Target, an HPt domain-containing protein from Planctomycetota: MSSDDINLFTALSVFIRNAPRHIDRIIDAAEMEDMPRVEELAAKLSVCSDMAQLAGFVERAKDIIVAARERKPAVVRNLADGLKQAFEQMINFIDQTAVEQRLELEETSGAII

Starting antibody Fv: VH: QVQLVQSGGGLVKPGGSLRLSCAASGFTFSKREMSWIRQAPGKGLEWVSDITGLFSLTEYADFVKGRLTISRDNVKNSMYLHMNSLRVEDTAVYYCARTINEALVWGQGTLVTVSA VL: EIVMTQSPGTLSLSPGETATLSCRASQMDPLPDLAWYQQRRGQAPRLLIYGASNRDTDTPDRFRGSGSGTDFILTISRLEPEDFAVYYCQYTSFPPTTFGQGTKLEIK

Predicted starting complex, target first:
């Protein structure tokens, strides 16, 4: 197992653990219409997402940064909600994959030949 | 305005259990990151645990893992710290806090004394 | 885990003077978040500075936060009697969100 594989696993684990906090903070700043703070927080999310090789989250973070720089609070709030939904979908996919793997293991065990 | 009212402290023997409560008002509790911090008498501040608002995910300091559990009840606008297997070194004032701009706004603190 | 080290441990000054409090992180964080708190005797901590340099709403303008990378400074100009308290820094980016050990600012 290469050190690059260990580093990616670690970065992904760190992202999953910390992303809810990042998203909460972005949404809070967006509700307060603190555009400079939104930009700063989204930049942090972009770095964490890039380290975990999550291109979709990198692009979402970049879109939030652009909207915050343009002082578009309504666009920022909409993008932040989309970010939340994307993370929920990722977590649901992870949970569903684990269930499917468990069912496959059970089928293999039950079909012991 | 924003208030964090703490309760549930007291005196307990080593190995005992206690539940600390933090009742929130004046803000949207369900979407807010919350934390517990402690301060032993005459000592500094020590982060204990936090819980996110979005997914209620929890993190704990290494010294309390397995003994303390943070939870929240968004219907009652309350956060809890469930404390088990308490040790003398857990004696401290425990603060609940909410996160704003990645910094803490603090409750009044509640004293937990663990003594034989 | 990032360890926050504050210096000095105790700082003895007179009203009207300028206090300089240091907080050092054990590791470089390219996107650090740092908060400063004041704790007066018998009280809960109070937020002064967030994001290393942003004053909280009720923080007087004589309080100024600065620094980046691993080295952070809280400067308190024109010290008032109520400023003599203990000051804590906190690393706030990712758990564990550790505190420095504190700097006691006491009247000379």
């Amino acid at each position: 197992m290469s050190s690059d594989d260990i580093n990616l696993f670690t970065a992904l684990s760190v992202f999953i653990r910390n992303a809810p906090r990042h998203i909460d903070r972005i949404i809070d700043a967006a509700e307060m219409e603190d555009m400079p703070r939104v930009e700063e927080l989204a930049a942090k999310l972009s770095v964490c997402s890039d380290m975990a090789q999550l291109a979709g989250f990198v692009e979402r973070a970049k879109d939030i940064i652009v909207a915050a720089r343009e002082r578009k609070p309504a666009v920022v709030r909409n993008l932040a909600d989309g970010l939340k939904q994307a993370f929920e979908q990722m977590i649901n996919f992870i949970d569903q994959t684990a269930v499917e793997q468990r069912l496959e293991l059970e089928e293999t065990s039950g079909a012991i030949i | 305005q924003v208030q964090l009212v703490q309760s549930g402290g007291g005196l307990v023997k080593p190995g005992g259990s206690l539940r600390l409560s933090c009742a929130a008002s004046g803000f949207t509790f369900s979407k807010r990151e919350m934390s517990w911090i402690r301060q032993a008498p005459g000592k500094g501040l020590e982060w204990v645990s936090d819980i996110t608002g979005l997914f209620s995910l929890t993190e704990y300091a290494d010294f309390v893992k397995g003994r303390l559990t943070i939870s929240r009840d968004n219907v009652k606008n309350s956060m809890y710290l469930h404390m088990n297997s308490l040790r003398v070194e857990d004696t401290a004032v425990y603060y609940c806090a909410r996160t704003i701009n990645e910094a803490l706004v603090w409750g009044q603190g509640t004293l937990v004394t663990v003594s034989a | 885990e990032i360890v926050m080290t504050q210096s000095p441990g105790t700082l003895s000054l007179s009203p009207g003077e300028t206090a300089t409090l240091s907080c050092r992180a054990s590791q470089m964080d390219p996107l650090p978040d740092l908060a400063w708190y004041q704790q007066r005797r018998g009280q809960a901590p109070r937020l002064l500075i967030y994001g290393a340099s942003n004053r909280d709403t009720d923080t007087p303008d004589r309080f100024r936060g600065s620094g980046s990378g691993t080295d952070f400074i809280l400067t308190i100009s024109r010290l008032e009697p109520e400023d003599f308290a203990v000051y804590y820094c906190q690393y706030t980016s990712f758990p564990p969100t550790t505190f420095g050990q504190g700097t006691k600012l006491e009247i000379k």

The site is helical and highly charged. The target's Arg17, Arg21, Arg25, Arg37 and Lys44 lie alongside acidic Asp24, Asp28 and Glu31 and a nonpolar patch around Pro20, Ile23 and Phe87. Numbering is sequential along each chain.

All structures and effects here come from computer prediction, with nothing measured in the lab. Each mutant is built on and compared with the reference, the best design so far.

## Aromatics in CDR-H2

What does heavy-chain T52Y/E59W do, given that Thr52 rests on the target's Pro20 and Arg21, and Glu59 pairs with its Arg17? Predicted affinity decreases sharply, and no reliable pose emerges. Crowding or the lost charge pair could be responsible.

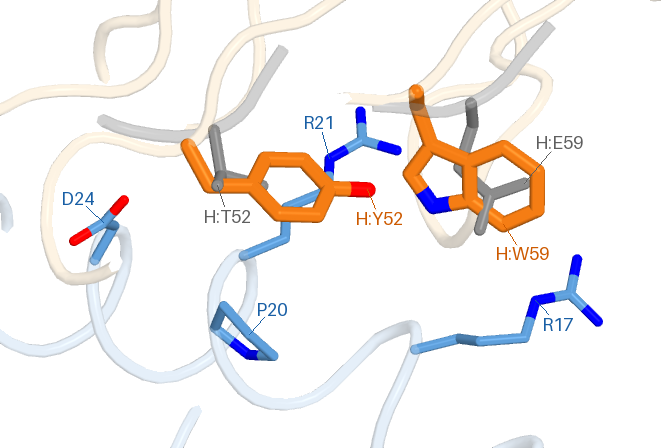
Heavy-chain T52Y/E59W by the target's Arg17, Pro20 and Arg21, with old side chains gray, new ones orange and target residues blue. Dashes in these pictures mark polar contacts in a single prediction; the text counts only contacts that most of the models share.

## Positions 52 and 57

Heavy-chain Thr52 and Leu57 both touch the target's Pro20, so how does T52K/L57M fare? The modelled interaction gets much weaker, and the binder's placement is uncertain. Lysine may be repelled by the target's Arg21, though methionine's share is unknown.

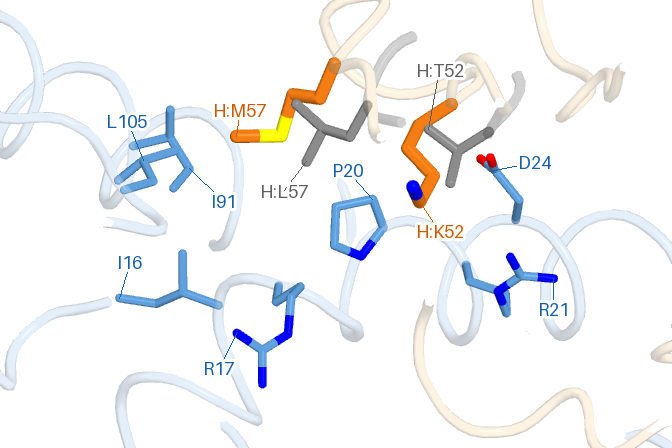
Heavy-chain T52K/L57M near the target's Arg17, Pro20 and Arg21.

## Shorter side chains and an added acid

What follows from heavy-chain L54V/E102D with light-chain P30D? Leu54 contacts the target's Asp24 and Lys84, Glu102 touches Leu41 and forms salt bridges with Arg25, Arg37 and Lys44, and Pro30 has no steady partner.

Predicted binding is essentially unchanged, and the reference stays. Val54 adds packing on the target's Asp24, Asp102 loses Leu41 and Lys44, and Asp30 finds no partner. Gains and losses may cancel.

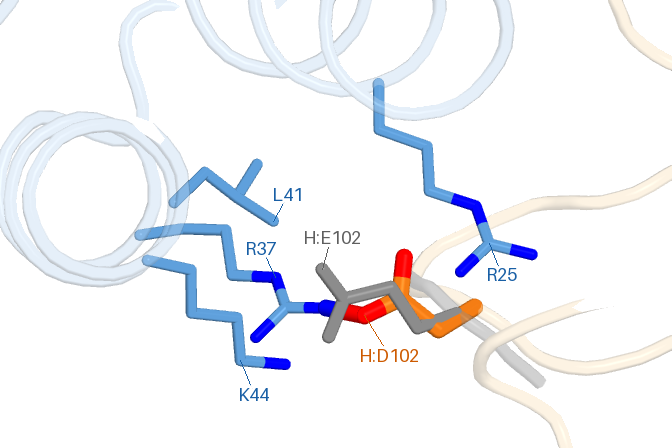
Heavy-chain E102D among the target's Arg25, Arg37, Leu41 and Lys44.

## An acid in CDR-L3

How does light-chain P95D affect a position that leans on the target's Arg21? It is disfavored by the calculation and yields no dependable pose. Although an acid might seem to suit arginine, proline's packing or its hold on the loop's shape probably matters more.

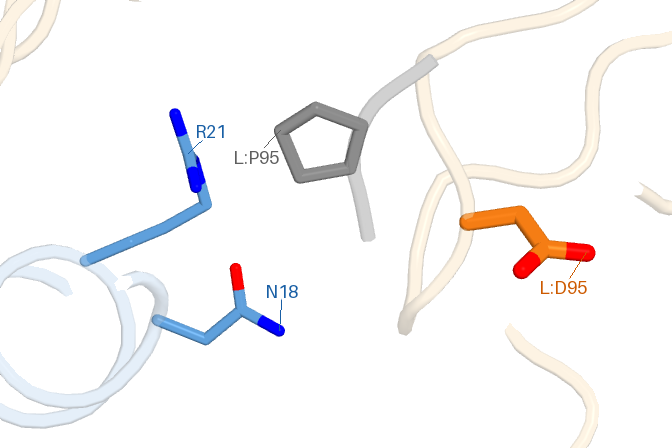
Light-chain P95D, laid onto the reference pose, by the target's Asn18 and Arg21.

## Position 59 alone

What happens when heavy-chain E59V replaces the glutamate paired with the target's Arg17? Predicted binding is far weaker, with no settled pose. Valine, like tryptophan earlier, cannot form a salt bridge, which suggests that this charge pair helps anchor the binder.

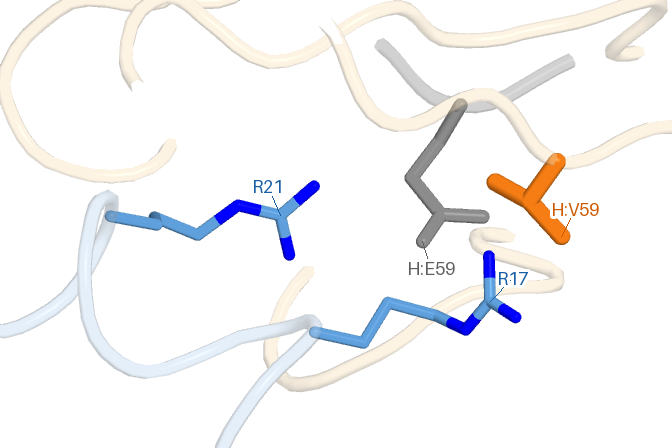
Heavy-chain E59V near the target's Arg17 and Arg21.

## Positions 54, 101 and 30

What about heavy-chain L54V/N101R with light-chain P30D? Leu54 meets the target's Asp24 and Lys84, Asn101 has a backbone hydrogen bond with Arg37, and Pro30 is unengaged.

Predicted affinity increases, and this mutant becomes the reference. Val54 adds packing on the target's Asp24, while neighboring heavy-chain Phe55 reaches Ile23 and Lys84. Arg101 only grazes the target near Asp28 and Asp34, where positive charge may help, and Asp30 still lacks a partner. No single mutation can take the credit.

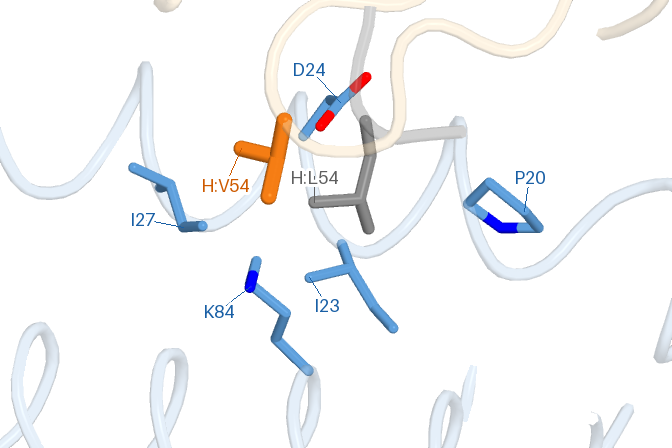
Heavy-chain L54V by the target's Pro20, Ile23, Asp24 and Lys84.

## Revisiting 54 and 101

Heavy-chain Val54 sits on the target's Asp24 and Lys84, and Arg101 brushes Asp28 and Met32; what does reverting them with V54L/R101N do? The modelled interaction gets weaker. Leu54 spreads over the nonpolar patch and Asn101 makes a backbone hydrogen bond with the target's Asp28, but heavy-chain Phe55 loses Ile23 and Lys84. Light-chain Asp30 alone apparently cannot sustain the earlier gain.

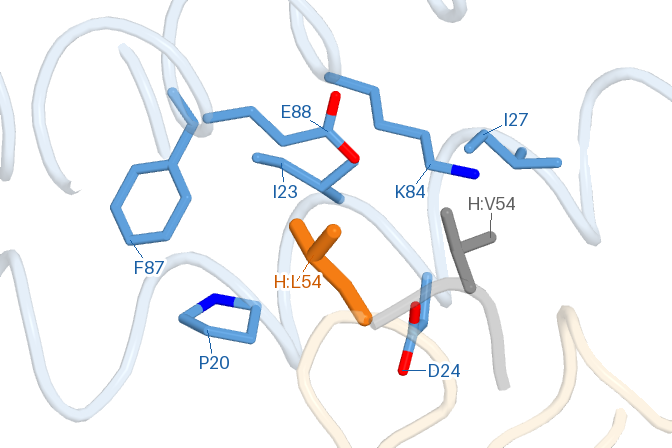
Heavy-chain V54L by the target's Ile23, Asp24, Lys84 and Phe87.

## Positions 100 and 33

How does heavy-chain I100V with light-chain D33A fare? Ile100 only skims the target's Met32, while Asp33 forms salt bridges with Arg37 and Lys44.

The pair is predicted to boost binding greatly and is carried forward. Neither new residue makes much contact, but heavy-chain Val54 now packs against the target's Pro20 and Ile23 as Phe55 moves toward Ile91. Smaller side chains may let the binder settle better, and alanine removes a charge that began near the target's Glu40. Their separate contributions are unresolved.

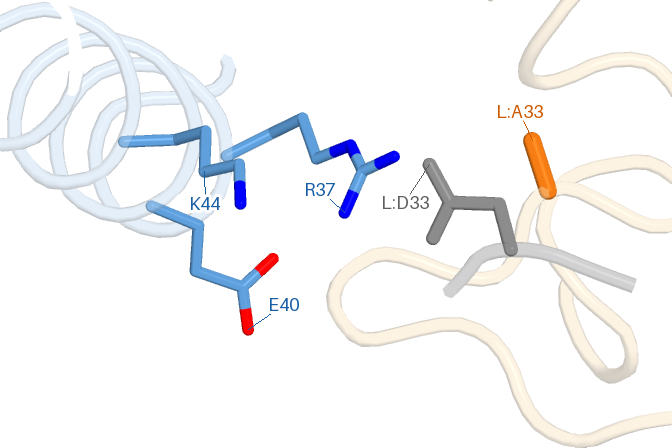
Light-chain D33A facing the target's Arg37, Glu40 and Lys44.

## Revisiting 54 and 100

What does heavy-chain V54L/V100I do, with Val54 nestled among the target's Pro20, Ile23, Asp24, Lys84 and Phe87, and Val100 just reaching Asp28 and Met32? Predicted affinity decreases. Leu54 also reaches the target's Glu88 and Ile100 presses on Met32, so a shortage of contact does not explain it. The extra bulk may fit less comfortably.

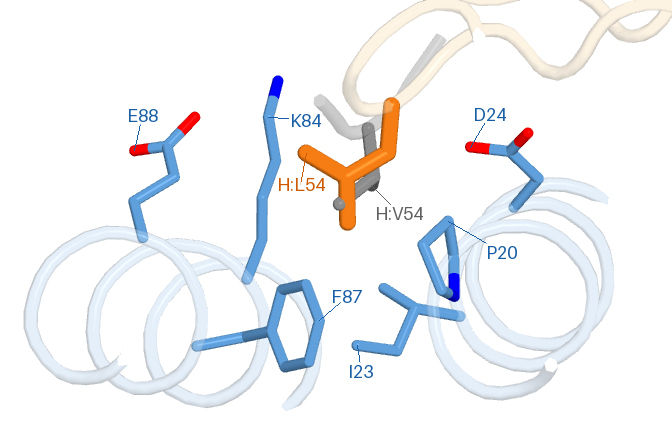
Heavy-chain V54L among the target's Pro20, Ile23, Lys84, Phe87 and Glu88.

## Conservative changes near Arg25

Heavy-chain Glu102 pairs with the target's Arg25 and Arg37, and light-chain Ser93 lightly touches Arg21 and Arg25. What comes of heavy-chain E102D with light-chain S93T?

Predicted binding is much weaker. Yet Asp102 keeps the salt bridges and Thr93 makes a backbone hydrogen bond with the target's Arg25, so the contacts leave the drop unexplained.

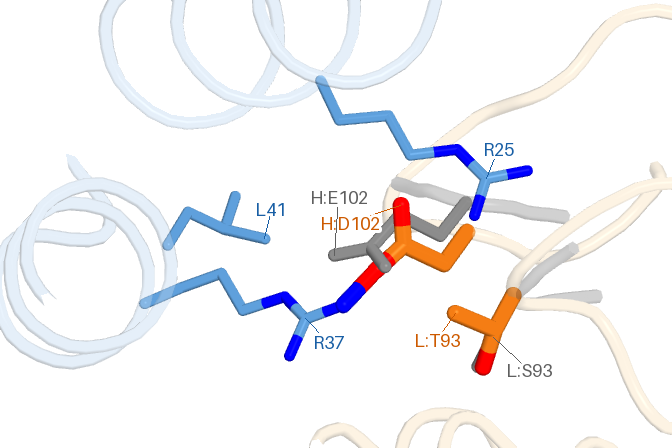
Heavy-chain E102D and light-chain S93T by the target's Arg25, Arg37 and Leu41.

## Exchanging aromatics

What is the effect of heavy-chain F55L/E102Y with light-chain F94H? Phe55 lies on the target's Phe87 and Ile91, Glu102 bridges Arg25 and Arg37, and Phe94 touches Asn18.

The calculation disfavors this mutant. Leu55 keeps the same partners, His94 has no steady contact, and Tyr102 trades its salt bridges for packing and hydrogen bonds around the target's Asp28, Met32 and Asp34. The lost charge is one plausible cause.

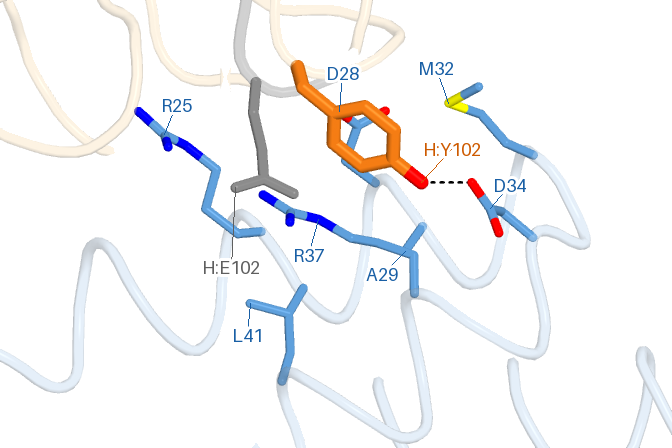
Heavy-chain E102Y by the target's Arg25, Asp28, Met32, Asp34 and Arg37.

## Position 102 alone

What does heavy-chain E102D do by itself to the residue spanning the target's Arg25 and Arg37? It is predicted to diminish binding severely, even without light-chain S93T. The salt bridges survive, so the shorter reach may strain their geometry. Any such cost seems to depend on context, since an earlier combination containing E102D was neutral.

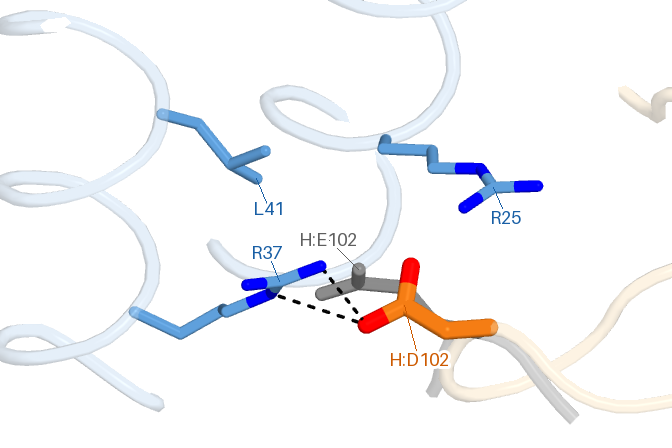
Heavy-chain E102D by the target's Arg25, Arg37 and Leu41.

## Around Arg21 and Met32

How does heavy-chain D50Q/R101Y with light-chain P95L fare? Asp50 forms a salt bridge with the target's Arg21, and Pro95 packs against that arginine. Arg101 now rests on Met32 and has a backbone hydrogen bond with Asp28.

Predicted affinity decreases steeply, and the pose moves. Gln50 offers the target's Arg21 a hydrogen bond instead of a charge, Leu95 extends to Arg17 and Asn18, and Tyr101 retains only Met32. Disturbing the surroundings of Arg21 probably contributes.

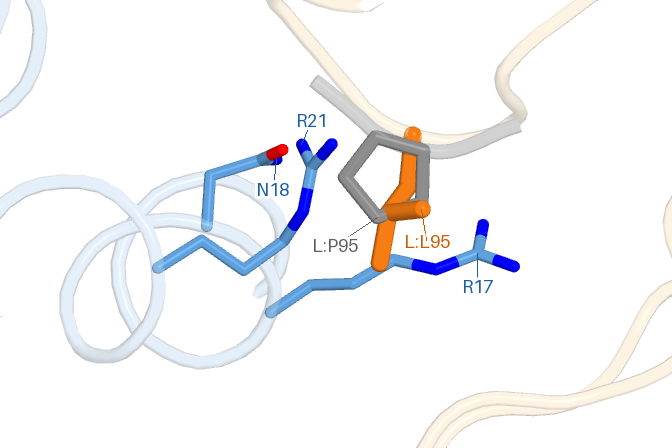
Light-chain P95L by the target's Arg17, Asn18 and Arg21, with the old binder laid onto the new pose.

## Bulk and charge in CDR-H3

Heavy-chain Val100 hardly touches the target, whereas Glu102 engages its Arg25 and Arg37, so what does V100F/E102R do? The modelled interaction gets weaker, and the binder shifts. Phe100 only grazes the target's Met32, and Arg102 pairs with Asp34 but sits near the like-charged Arg37. Heavy-chain Glu33 also loses the target's Arg21, so the new salt bridge seems a poor trade.

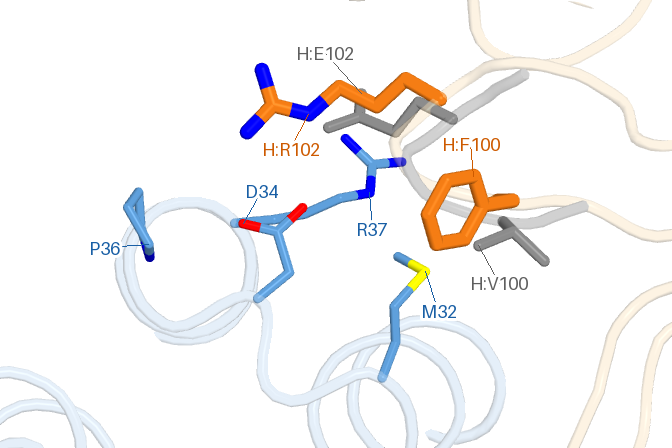
Heavy-chain V100F/E102R by the target's Met32, Asp34 and Arg37, with the old binder laid onto the new pose.

## Position 101 alone

What if heavy-chain R101Y alone replaces the arginine contacting the target's Asp28 and Met32? Predicted binding is weaker, although Tyr101 packs on the target's Ala29, Met32, Asp34 and Arg37 and hydrogen-bonds to Asp34. Like asparagine, tyrosine lacks the positive charge that may suit this acidic stretch.

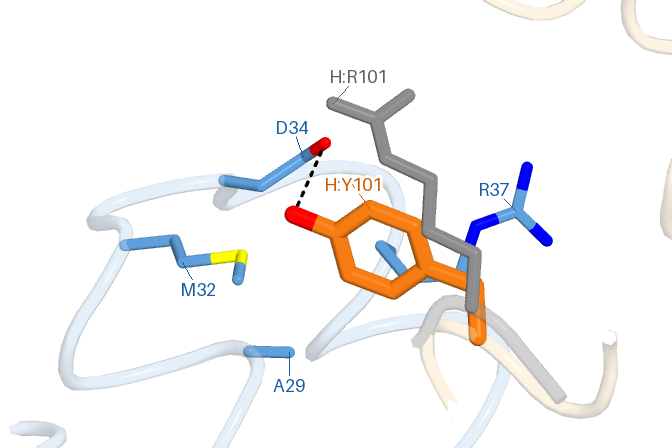
Heavy-chain R101Y by the target's Ala29, Met32, Asp34 and Arg37, with the old binder laid onto the new pose.

## Position 55 alone

How does heavy-chain F55S fare, replacing a ring that lies on the target's Phe87 and Ile91? It is favored by the calculation and becomes the reference. Ser55 gives up that packing and makes a backbone hydrogen bond with the target's Glu88. With heavy-chain Val54 already covering the nonpolar patch, a small polar neighbor may fit its edge better.

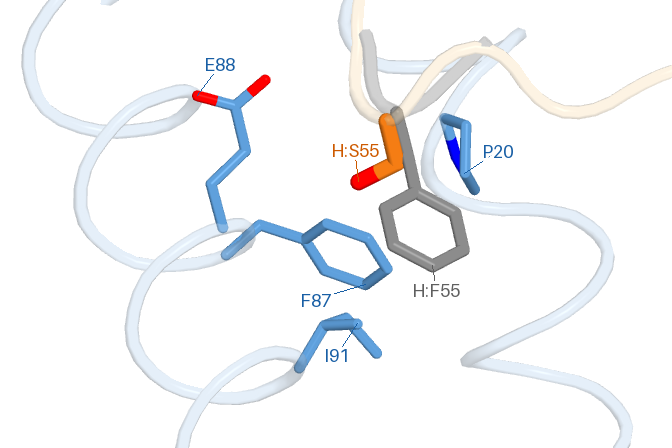
Heavy-chain F55S by the target's Phe87, Glu88 and Ile91.

## Hydroxyls at 54 and 102

What does heavy-chain V54T/E102S do to the valine on the target's nonpolar patch and the glutamate between its Arg25 and Arg37? Predicted affinity decreases drastically, and no trustworthy pose remains. A hydroxyl on the patch and a missing charge could each hurt.

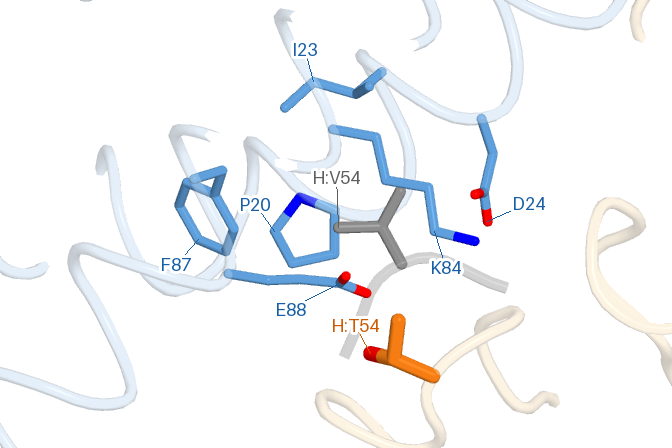
Heavy-chain V54T, laid onto the reference pose, by the target's Pro20, Ile23, Asp24 and Phe87.

## A glycine in CDR-L1

What does light-chain P32G change, where proline only brushes the target's Arg37? Predicted binding stays about level, and the reference is kept. Glycine is similarly peripheral, and although light-chain Leu31 loses the target's Glu40, that appears to matter little.

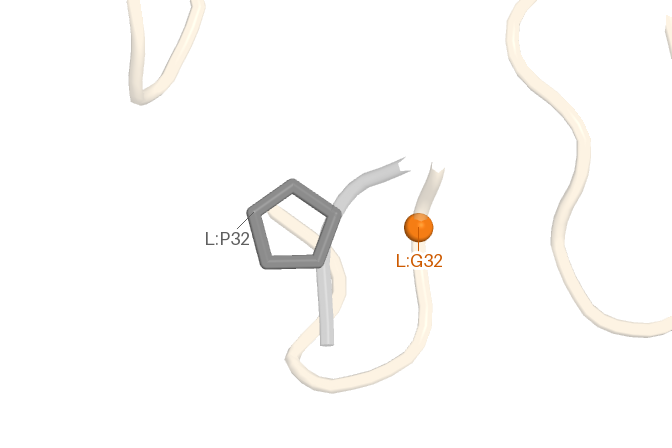
Light-chain P32G, with no target residue close enough to draw.

## What this target wants

The best design carries heavy-chain L54V/F55S/I100V/N101R and light-chain P30D/D33A. Its interface is confidently modelled, and its predicted binding is far stronger than at the start.

Final sequence: VH: QVQLVQSGGGLVKPGGSLRLSCAASGFTFSKREMSWIRQAPGKGLEWVSDITGVSSLTEYADFVKGRLTISRDNVKNSMYLHMNSLRVEDTAVYYCARTVREALVWGQGTLVTVSA VL: EIVMTQSPGTLSLSPGETATLSCRASQMDDLPALAWYQQRRGQAPRLLIYGASNRDTDTPDRFRGSGSGTDFILTISRLEPEDFAVYYCQYTSFPPTTFGQGTKLEIK

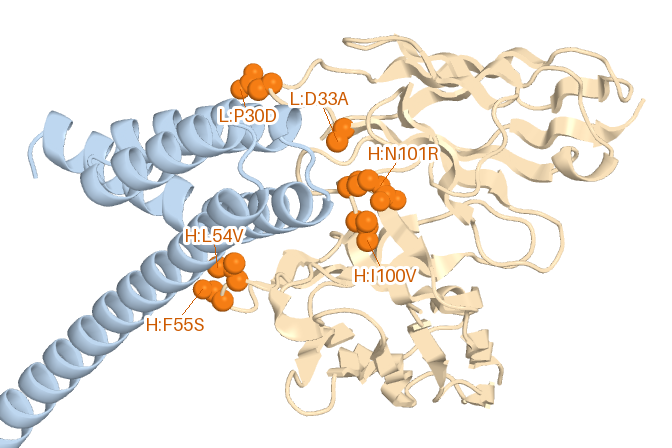
The final complex, with the target pale blue, the binder pale orange and the changed side chains as orange spheres.

The predictions favor acids facing the target's arginines: heavy-chain Glu59 for Arg17, Glu33 and Asp50 for Arg21, and full-length Glu102 for Arg25 and Arg37. Of these, only 59 and 102 are tested alone. On the acidic side, heavy-chain Arg101 is preferred near the target's Asp28, while heavy-chain Arg32, never varied, pairs with Asp28 and Glu31.

Elsewhere they favor compact side chains: heavy-chain Val54 on the nonpolar patch, polar Ser55 at its edge, and Thr52 and light-chain Pro95 against the target's Arg21. Heavy-chain Val100 and light-chain Ala33 are favored as a pair. Light-chain Asp30 ends up paired with the target's Lys44, though its own benefit is unproven.

The calculations argue against removing the heavy-chain acids at 59 and 102, shortening Glu102, replacing light-chain Pro95 and, less certainly, enlarging heavy-chain 52, 54 or 100. Extra contacts alone do not ensure stronger predicted binding.